User: What surface does this 75-residue minibinder cover on its target, the phosphatase Phospho2 from Clupeocephala?

Target: MKTLMVFDFDHTVVDDNSDTWVIRCLPGQTLPDSVKNSYRKGHWTEFMGRVMNYIGDQEVSPDRVRSVMETIPFTAGMTDLLTFISEHKSTIDCIVISDSNTMFIDWILRASGLQAAVDQVFTNPAKFNELGYMEVQCYHSHDCDRCPVNLCKKKVLELYLSEQADGGVEYERIFYVGDGGNDLCPTSCLRGHDVAMPRKGYTLEKLLARLEGQEDKASLRAKVIAWSSGTEVLEELKASMQS

Starting binder: MKYKVSSEDFEKEFIKFKRWAKKKYGSEEGYVELLDLLRKVFASLSPEETKEAIKILKDKVSVEEDIEKLLFLVF

In silico complex, binder last:
């Protein structure tokens, strides 16, 4: 029987937001108000497209973008956790579901040598075009008022689990490790013996605490264990493997 | 009520502000007005007051507002 580790990326694997970290590649490390004011609520990925277009207009090379992204700090203890996962691939599957993009995550994981830990990354596709501009697309399209426009993490996780089951893989335990509000919906996929792991002091922790306090909710079946470092997540993973 | 606002009074004013902003920033023009107002508010604060206001906002983050993104767009 296998364990599944599911990670958010920003403020979970890395200790900052990759979509805002990239601004460091600009000469002034700032965006003009005209670009900032183009953001429309709920359309963050489209906004990132305009940000990356501005970066290209400033003649910032793809190599400069990559070098900046590779400097983003990992969350304390996450390199130890991902290293452990990479050493136990026979019993641990690991996926990332993120609102970032394929270029940023690939660069960051490869620069740290941790790509072997992660079996699949579900995120917004990105690529550089022939003019040196990074293009970012939404992962999929849907019109749910309550879900992020670019990606519904619950639907991604449901499909992944269904495909794994079709392939004969069932998980004895699933750990969902995240920090943000968009990590709440996928926790409803978890069973009573699975574990939701919200980062302490972040939005997901607050949201899960509200669900646990409600009398007539039925959506949170999983055990909730908050974490401050990847070391604490690793301890919970190891403990589950000893039973 | 001028100056000397307690953190509880700030929370109440922030809730009123969020309600107003939700009504307004459903459009690009409304969202620009929200950002401009926040920039003016923070510009009127001392560095210490700004630090405290940001701390209060982060402690009171709700599901309806991503404070990190908002602060990124403001500052």
């Amino acid at each position: 029987m296998k364990t599944l580790m599911v990670f958010d990326f920003d403020h979970t694997v890395v200790d900052d937001n990759s979509d805002t970290w990239v601004i460091r590649c600009l000469p002034g490390q700032t965006l003009p108000d005209s670009v900032k004011n183009s953001y429309r609520k709920g359309h963050w990925t489209e906004f990132m497209g305009r940000v990356m277009n501005y970066i290209g207009d400033q003649e910032v090379s793809p190599d400069r973008v990559r070098s900046v992204m590779e400097t983003i700090p990992f969350t304390a203890g996450m390199t130890d956790l991902l290293t452990f996962i990479s050493e136990h691939k026979s019993t641990i599957d690991c996926i990332v579901i993120s609102d970032s993009n394929t270029m940023f995550i690939d660069w960051i994981l490869r620069a740290s040598g941790l790509q072997a830990a992660v079996d699949q990354v579900f995120t917004n596709p990105a690529k550089f075009n022939e003019l040196g501009y990074m293009e970012v697309q939404c992962y999929h399209s849907h019109d749910c008022d309550r879900c992020p426009v670019n990606l519904c993490k619950k639907k991604v996780l449901e499909l992944y689990l269904s495909e794994q089951a079709d392939g004969g893989v069932e998980y004895e335990r699933i750990f969902y490790v995240g920090d943000g509000g968009n990590d709440l919906c996928p926790t409803s996929c978890l069973r009573g013996h699975d574990v939701a792991m919200p980062r302490k002091g972040y939005t997901l922790e607050k949201l899960l605490a509200r669900l646990e306090g409600q009398e007539d909710k039925a959506s949170l079946r999983a055990k909730v264990i908050a974490w401050s470092s990847g070391t604490e997540v690793l301890e919970e993973l190891k403990a589950s493997m000893q039973s | 009520m001028k100056y000397k606002v307690s953190s509880e009074d700030f929370e109440k004013e922030f809730i009123k502000f969020k309600r107003w902003a939700k009504k307004k920033y459903g459009s690009e023009e409304g969202y620009v007005e929200l950002l401009d107002l926040l920039r003016k508010v923070f510009a009127s604060l001392s560095p210490e007051e700004t630090k405290e206001a940001i701390k209060i906002l982060k402690d009171k983050v709700s599901v309806e507002e991503d404070i990190e993104k908002l602060l990124f767009l403001v500052f």

Reply: It covers a hydrophobic patch formed by target Thr20, Ile23, Leu31, Tyr39, Trp44 and Phe47, mainly through Phe72 and Leu73 on its own fourth helix. It also meets polar target residues, including His11, Asn17, Asp33 and Asn37, and a helix bearing Lys206 and Leu207. Every structure and outcome discussed here is computed, not measured.

User: The first trial changes binder arginine 39 to asparagine. In helix 2, the arginine forms a salt bridge with target Asp33 and a hydrogen bond with Asn37. What happens?

Reply: The edit is expected to hurt, so the starting sequence remains the working design. No reliable binding arrangement emerges. Asparagine is neutral and much shorter, so it probably cannot replace the charge pairing.

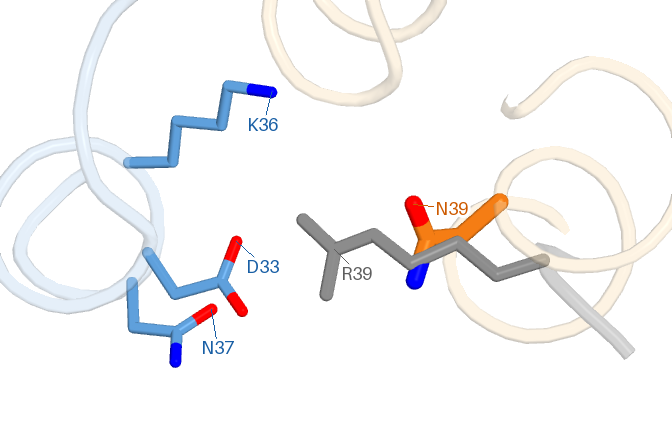
Arginine 39 to asparagine, with the old side chain gray, the new one orange, and target Asp33, Lys36 and Asn37 blue. Throughout, dashed lines are the polar contacts of just the one model drawn; only those that persist from model to model count as bonds in the text.

User: What about aspartate 36 to lysine, serine 62 to glutamine and lysine 69 to histidine? Only Lys69, in helix 4, has a steady contact, against target Trp44.

Reply: This is a better predicted binder and becomes the working design. His69 still lies against Trp44, and Gln62, in a loop, hydrogen-bonds to target Thr203. Ring-to-ring packing or the new bond may contribute, but the edits cannot be separated.

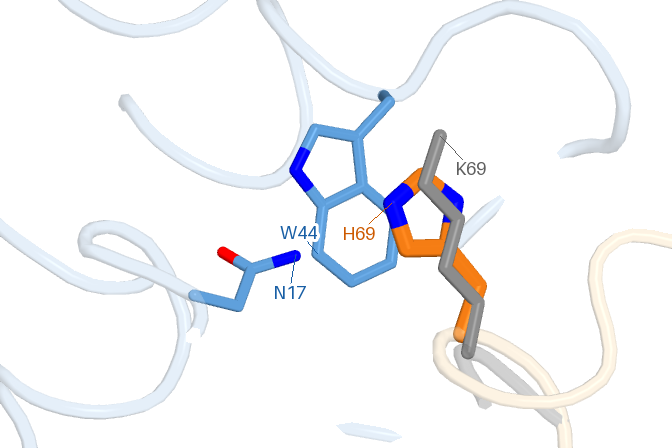
Lysine 69 to histidine, beside target Asn17 and Trp44.

User: Next come serine 6 to lysine, at a helix 1 position without steady contacts, and glutamine 62 to serine, replacing the partner of target Thr203.

Reply: The predicted effect is positive, and both are carried forward. Ser62 now hydrogen-bonds to target Lys206, while Lys6 stays off the interface. Binder Arg39 gains packing and renews its salt bridge with target Asp33, and binder Val63 leaves target Leu207. Either edit might be subtly reseating the binder.

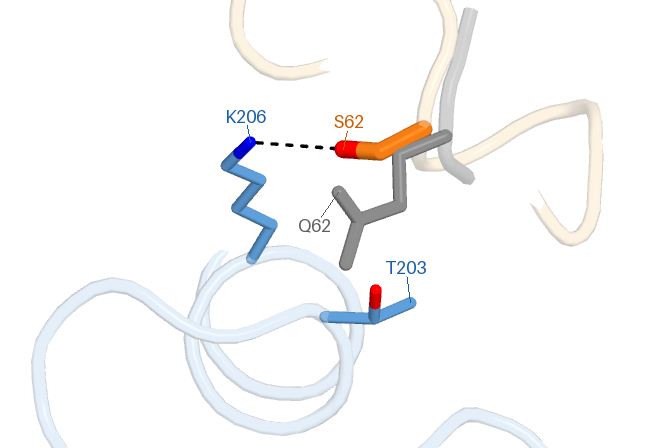
Glutamine 62 to serine, beside target Thr203 and Lys206.

User: And lysine 36 to arginine, arginine 39 to phenylalanine and phenylalanine 72 to proline? Binder Lys36 grazes target Asn37, Arg39 holds target Asp33 and Asn37, and Phe72 nestles among target Thr20, Ile23, Leu31, Trp44 and Phe47.

Reply: These are expected to hurt badly and are dropped. The binder cannot be placed with confidence. Proline removes a large hydrophobic ring and tends to break helices, while phenylalanine cannot form a salt bridge. Either could contribute.

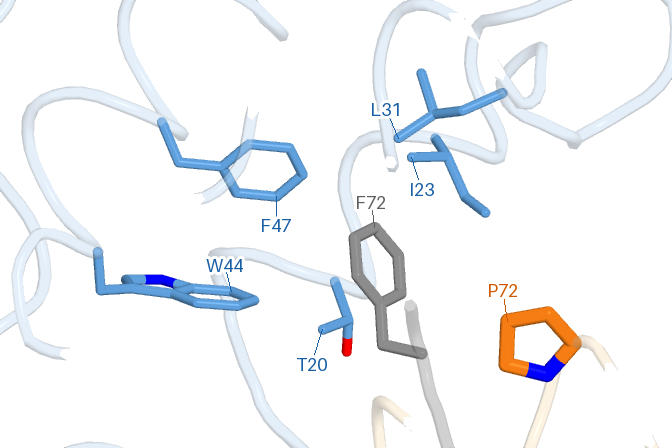
Phenylalanine 72 to proline, overlaid on the earlier pose with target Ile23, Trp44 and Phe47.

User: What does glutamate 64 to glutamine do? This loop residue forms a salt bridge with target Arg210.

Reply: It gives a far poorer predicted binder, so Glu64 stays. Gln64 has no stable partner, and binder Lys58, Ser62 and Val63 all lose target Lys206. Since the two side chains are similar in size, the negative charge probably helps position the loop by this basic surface.

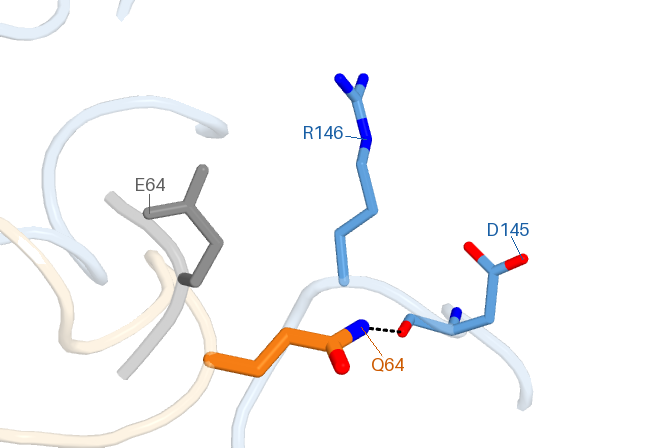
Glutamate 64 to glutamine, with the old binder overlaid on the new pose near target Asp145 and Arg146.

User: How about phenylalanine 72 to tyrosine, on the ring that sits in the target's hydrophobic patch?

Reply: The predicted effect is strongly negative, and Phe72 stays. Tyr72 keeps target Thr20, Ile23 and Leu31 but loses Trp44 and Phe47, and binder Arg39 parts from target Asp33. The patch seems to accommodate the added hydroxyl poorly, whether because of its bulk or its polarity.

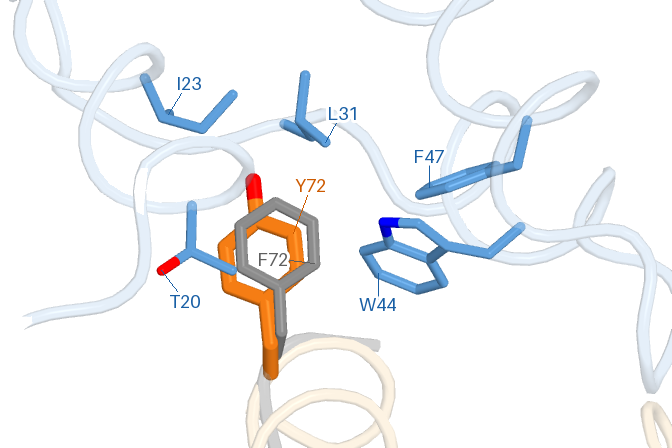
Phenylalanine 72 to tyrosine, with target Thr20, Ile23, Leu31, Trp44 and Phe47.

User: Another trial pairs arginine 39 to glutamine with glutamate 68 to asparagine. Arg39 holds target Asp33 and Asn37. Glu68, in helix 4, hydrogen-bonds to target His11 and Asn17, near the like-charged Asp16.

Reply: The pair is expected to hurt greatly and is set aside. No dependable pose results. Shortening two bonding side chains may cost more than any relief of repulsion from Asp16 returns.

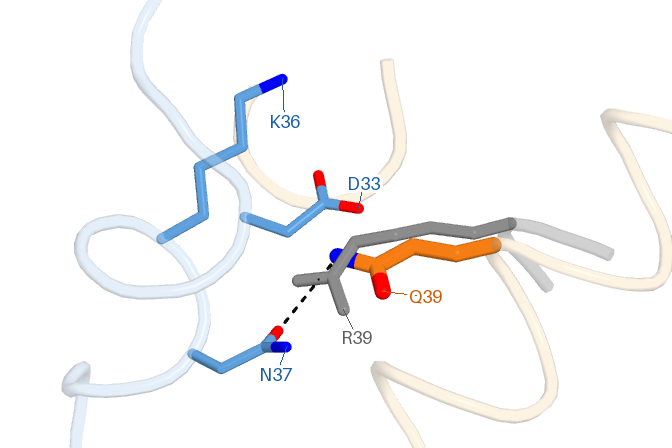
Arginine 39 to glutamine, beside target Asp33, Lys36 and Asn37.

User: What of arginine 39 to tyrosine with phenylalanine 72 to asparagine, at the contacts with target Asp33 and the hydrophobic patch?

Reply: This is a much poorer predicted binder, and neither edit is kept. Its placement is uncertain. Plausibly, tyrosine lacks the charge to pair with Asp33, and asparagine is too small and polar for the patch.

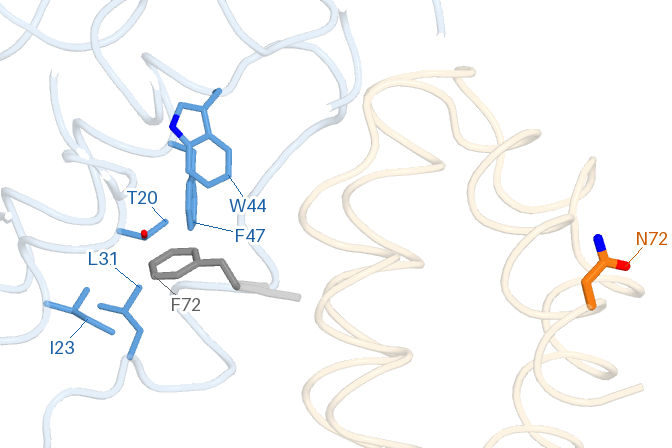
Phenylalanine 72 to asparagine, overlaid on the earlier pose with target Ile23, Trp44 and Phe47.

User: Consider valine 32 to arginine, lysine 58 to glutamate and serine 62 to leucine. Val32, in helix 2, brushes target Asn37, Tyr39 and Arg40. Lys58, in helix 3, has a backbone hydrogen bond with target Lys206, which also bonds Ser62.

Reply: The predicted effect is negative, so the working design stands. Arg32 bonds to the backbone of Asn37, but both bonds to Lys206 disappear, as does binder Val63's packing there. Binder Arg39 also loses target Asp33. These losses likely outweigh the gain.

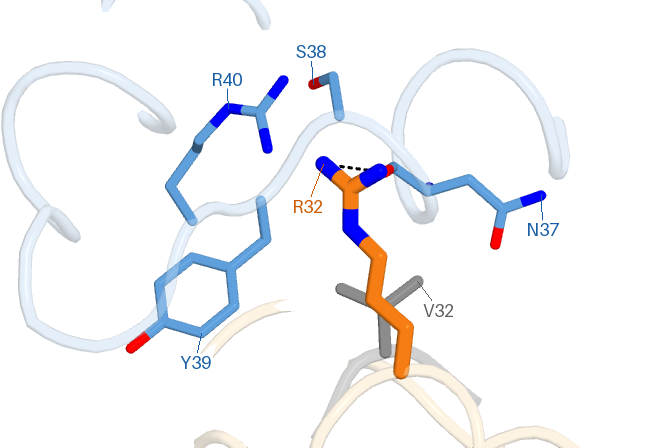
Valine 32 to arginine, beside target Asn37, Ser38, Tyr39 and Arg40.

User: And serine 62 to proline with glutamate 65 to asparagine? These loop residues make a hydrogen bond to target Lys206 and a salt bridge to target Lys41, respectively.

Reply: They are expected to hurt severely and are discarded. The model finds no convincing pose. Losing the hydroxyl, stiffening the loop or removing the charge could each matter.

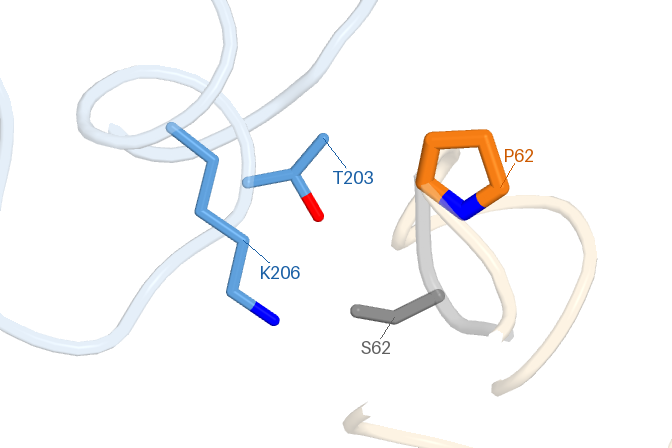
Serine 62 to proline, beside target Thr203 and Lys206.

User: What follows from tyrosine 31 to valine, arginine 39 to asparagine and valine 63 to tryptophan? Tyr31, in helix 2, rests on target Tyr39 and Lys41, Arg39 holds target Asp33 and Asn37, and Val63 meets target Lys206 and Arg210.

Reply: A far poorer predicted binder results, and it is not kept. With no trustworthy pose, lost helix 2 contacts and crowding in the loop are only possible explanations.

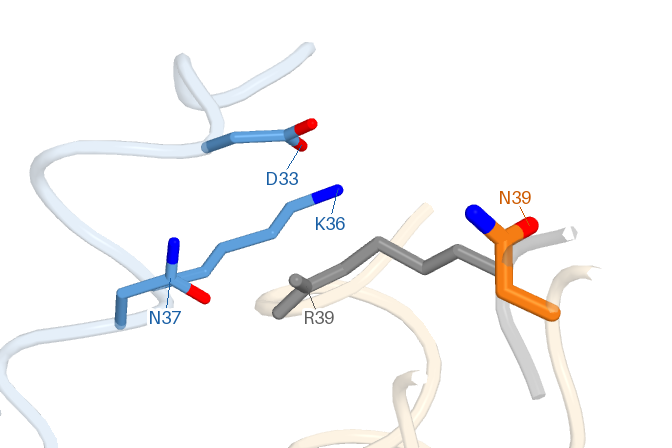
Arginine 39 to asparagine, overlaid on the earlier pose with target Asp33, Lys36 and Asn37.

User: How does lysine 18 to phenylalanine fare? Lys18, in helix 1, has no lasting target contact.

Reply: It is expected to help and joins the working design. Phe18 has no lasting contact either. Binder Gly26 gains a backbone hydrogen bond with target Lys41, while binder Glu64 keeps its charge but loses its bridge to target Arg210. The contacts do not clearly explain the improvement.

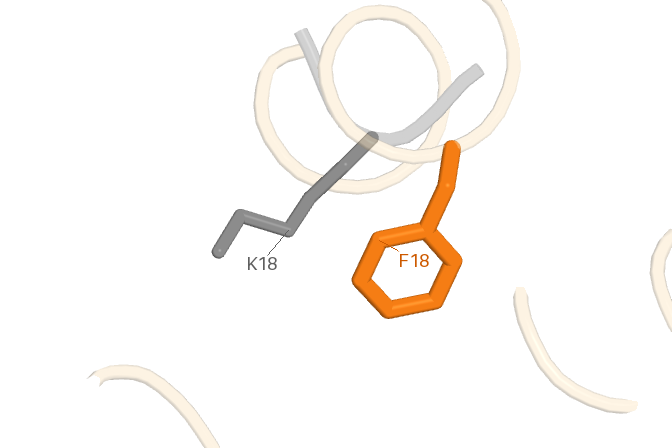
Lysine 18 to phenylalanine, with the old binder overlaid on the new pose and no target residue nearby.

User: Now take arginine 39 to proline, valine 63 to isoleucine and phenylalanine 72 to leucine. Their respective target partners are Asp33 and Asn37; Lys206, Leu207 and Arg210; and the hydrophobic patch.

Reply: The predicted effect is strongly negative, and none is retained. The binding arrangement is unresolved. Proline may distort helix 2 besides removing the salt bridge, and leucine may underfill the patch.

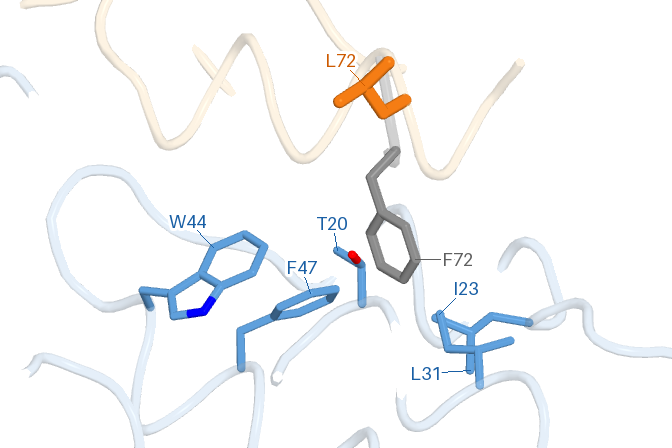
Phenylalanine 72 to leucine, with target Ile23, Trp44 and Phe47.

User: What about lysine 22 to isoleucine in helix 1, with valine 61 to phenylalanine and valine 63 to alanine in the loop? Only Val63 has steady contacts, with target Lys206, Leu207 and Arg210.

Reply: This is a better predicted binder, and all three are carried forward. Ala63 only skims target Thr203, Leu207 and Arg210, while Ile22 and Phe61 have no steady target partners. Binder Glu64 regains its bridge to Arg210. The loop may settle more favorably, though no single edit can be credited.

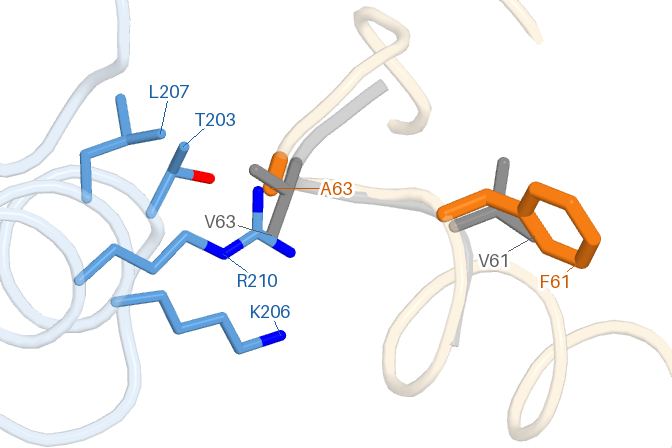
Valine 63 to alanine and valine 61 to phenylalanine, with target Thr203, Lys206, Leu207 and Arg210.

User: And histidine 69 to alanine, where the ring lies against target Trp44?

Reply: The predicted effect is about neutral, so His69 stays. Ala69 still touches Trp44, although binder Leu73 no longer does. A ring appears unnecessary at position 69.

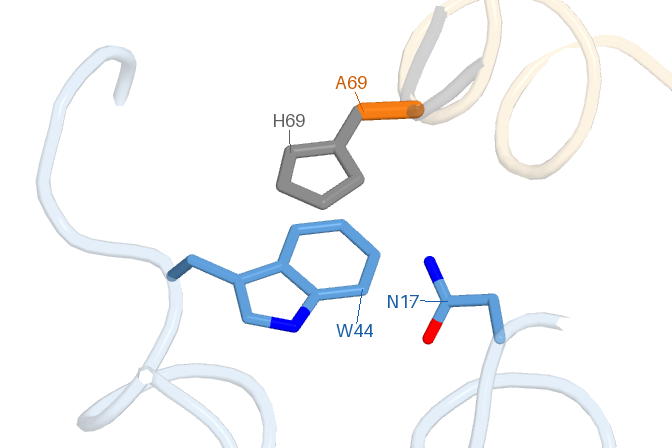
Histidine 69 to alanine, beside target Asn17 and Trp44.

User: What does arginine 39 to asparagine do in this working design? The arginine still engages target Asp33 and Asn37.

Reply: It is again expected to hurt and is rejected. Asn39 finds no steady partner, and binder Phe72 loses a backbone hydrogen bond with target Lys36. This supports a role for arginine's reach and charge.

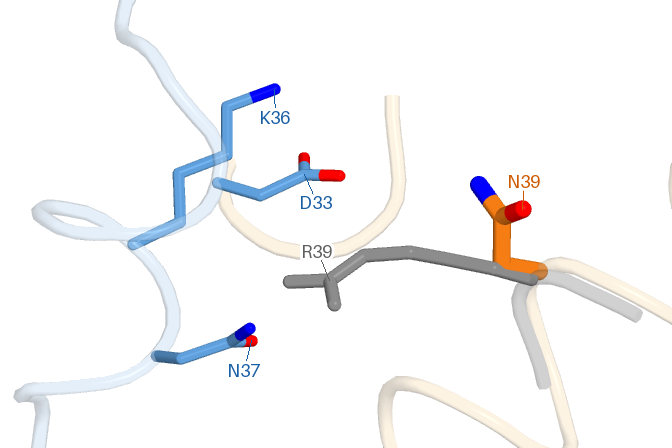
Arginine 39 to asparagine, beside target Asp33, Lys36 and Asn37.

User: How about valine 32 to isoleucine, arginine 39 to isoleucine and phenylalanine 75 to aspartate? Val32 touches target Asn37, Arg39 holds that residue and Asp33, and the terminal Phe75 has a backbone hydrogen bond with target Lys36.

Reply: The combination is a much poorer predicted binder and is dropped. It has no well-defined pose. Losing Arg39 probably contributes, though the other edits may add to the damage.

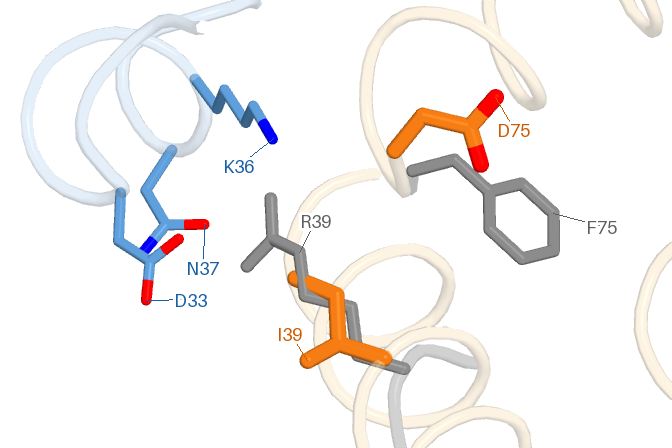
Arginine 39 to isoleucine and phenylalanine 75 to aspartate, with target Asp33, Lys36 and Asn37.

User: And tyrosine 31 to isoleucine, glutamate 65 to serine and phenylalanine 75 to glutamate? Tyr31 lies against target Tyr39 and Lys41, Glu65 pairs with that lysine, and Phe75 bonds to target Lys36.

Reply: These are expected to hurt greatly, leaving the working design unchanged. Ile31 keeps only Tyr39, Ser65 loses the salt bridge, and Glu75 preserves the backbone bond. Hydrogen bonds from binder Glu28 to target His43 and binder Phe72 to target Lys36 also vanish. Releasing Lys41 from both sides is a plausible cause.

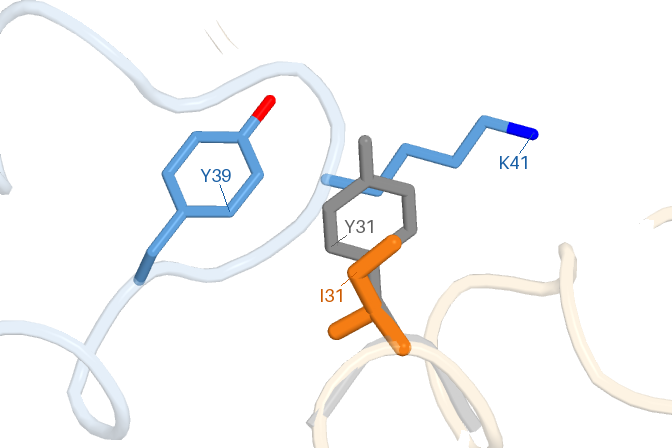
Tyrosine 31 to isoleucine, beside target Tyr39 and Lys41.

User: Which design is best overall?

Reply: It is the current working design: MKYKVKSEDFEKEFIKFFRWAIKKYGSEEGYVELLKLLRKVFASLSPEETKEAIKILKDKFSAEEDIEHLLFLVF

It is a far better predicted binder than the start, with a confidently modelled interface. Its new residues are Lys6, Phe18, Ile22, Lys36, Phe61, Ala63 and His69, most of which make little or no target contact.

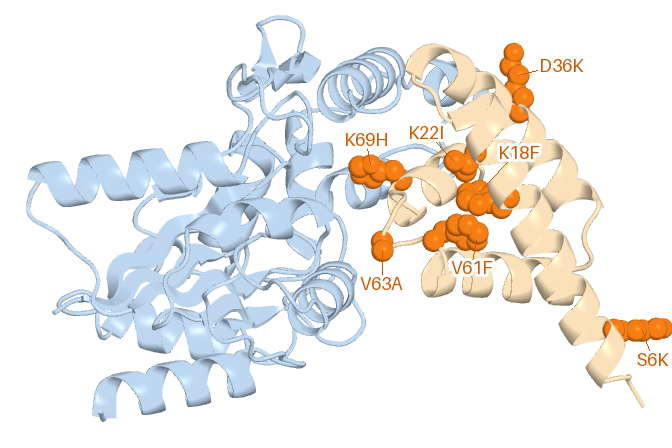
The final complex, with the target pale blue, the binder pale orange and side chains that differ from the start as orange spheres.

User: So what does this target want from a binder?

Reply: The predictions favor a hydrophobic center, with binder Phe72 and Leu73 against the patch around target Trp44 and Phe47. Around it they favor complementary charges: a long, positive Arg39 for target Asp33 and a negative Glu64 near target Arg210. Single edits support Phe72, Arg39 and Glu64. Combined edits suggest, less firmly, keeping aromatic Tyr31 and acidic Glu65 at target Lys41, Glu68 at target His11 and Asn17, and a small polar Ser62 at target Lys206.

Binder positions 63 and 69 appear to tolerate alanine. The predictions argue against adding even a hydroxyl to Phe72, neutralizing Glu64 or replacing Arg39, and more tentatively against putting proline at the interface.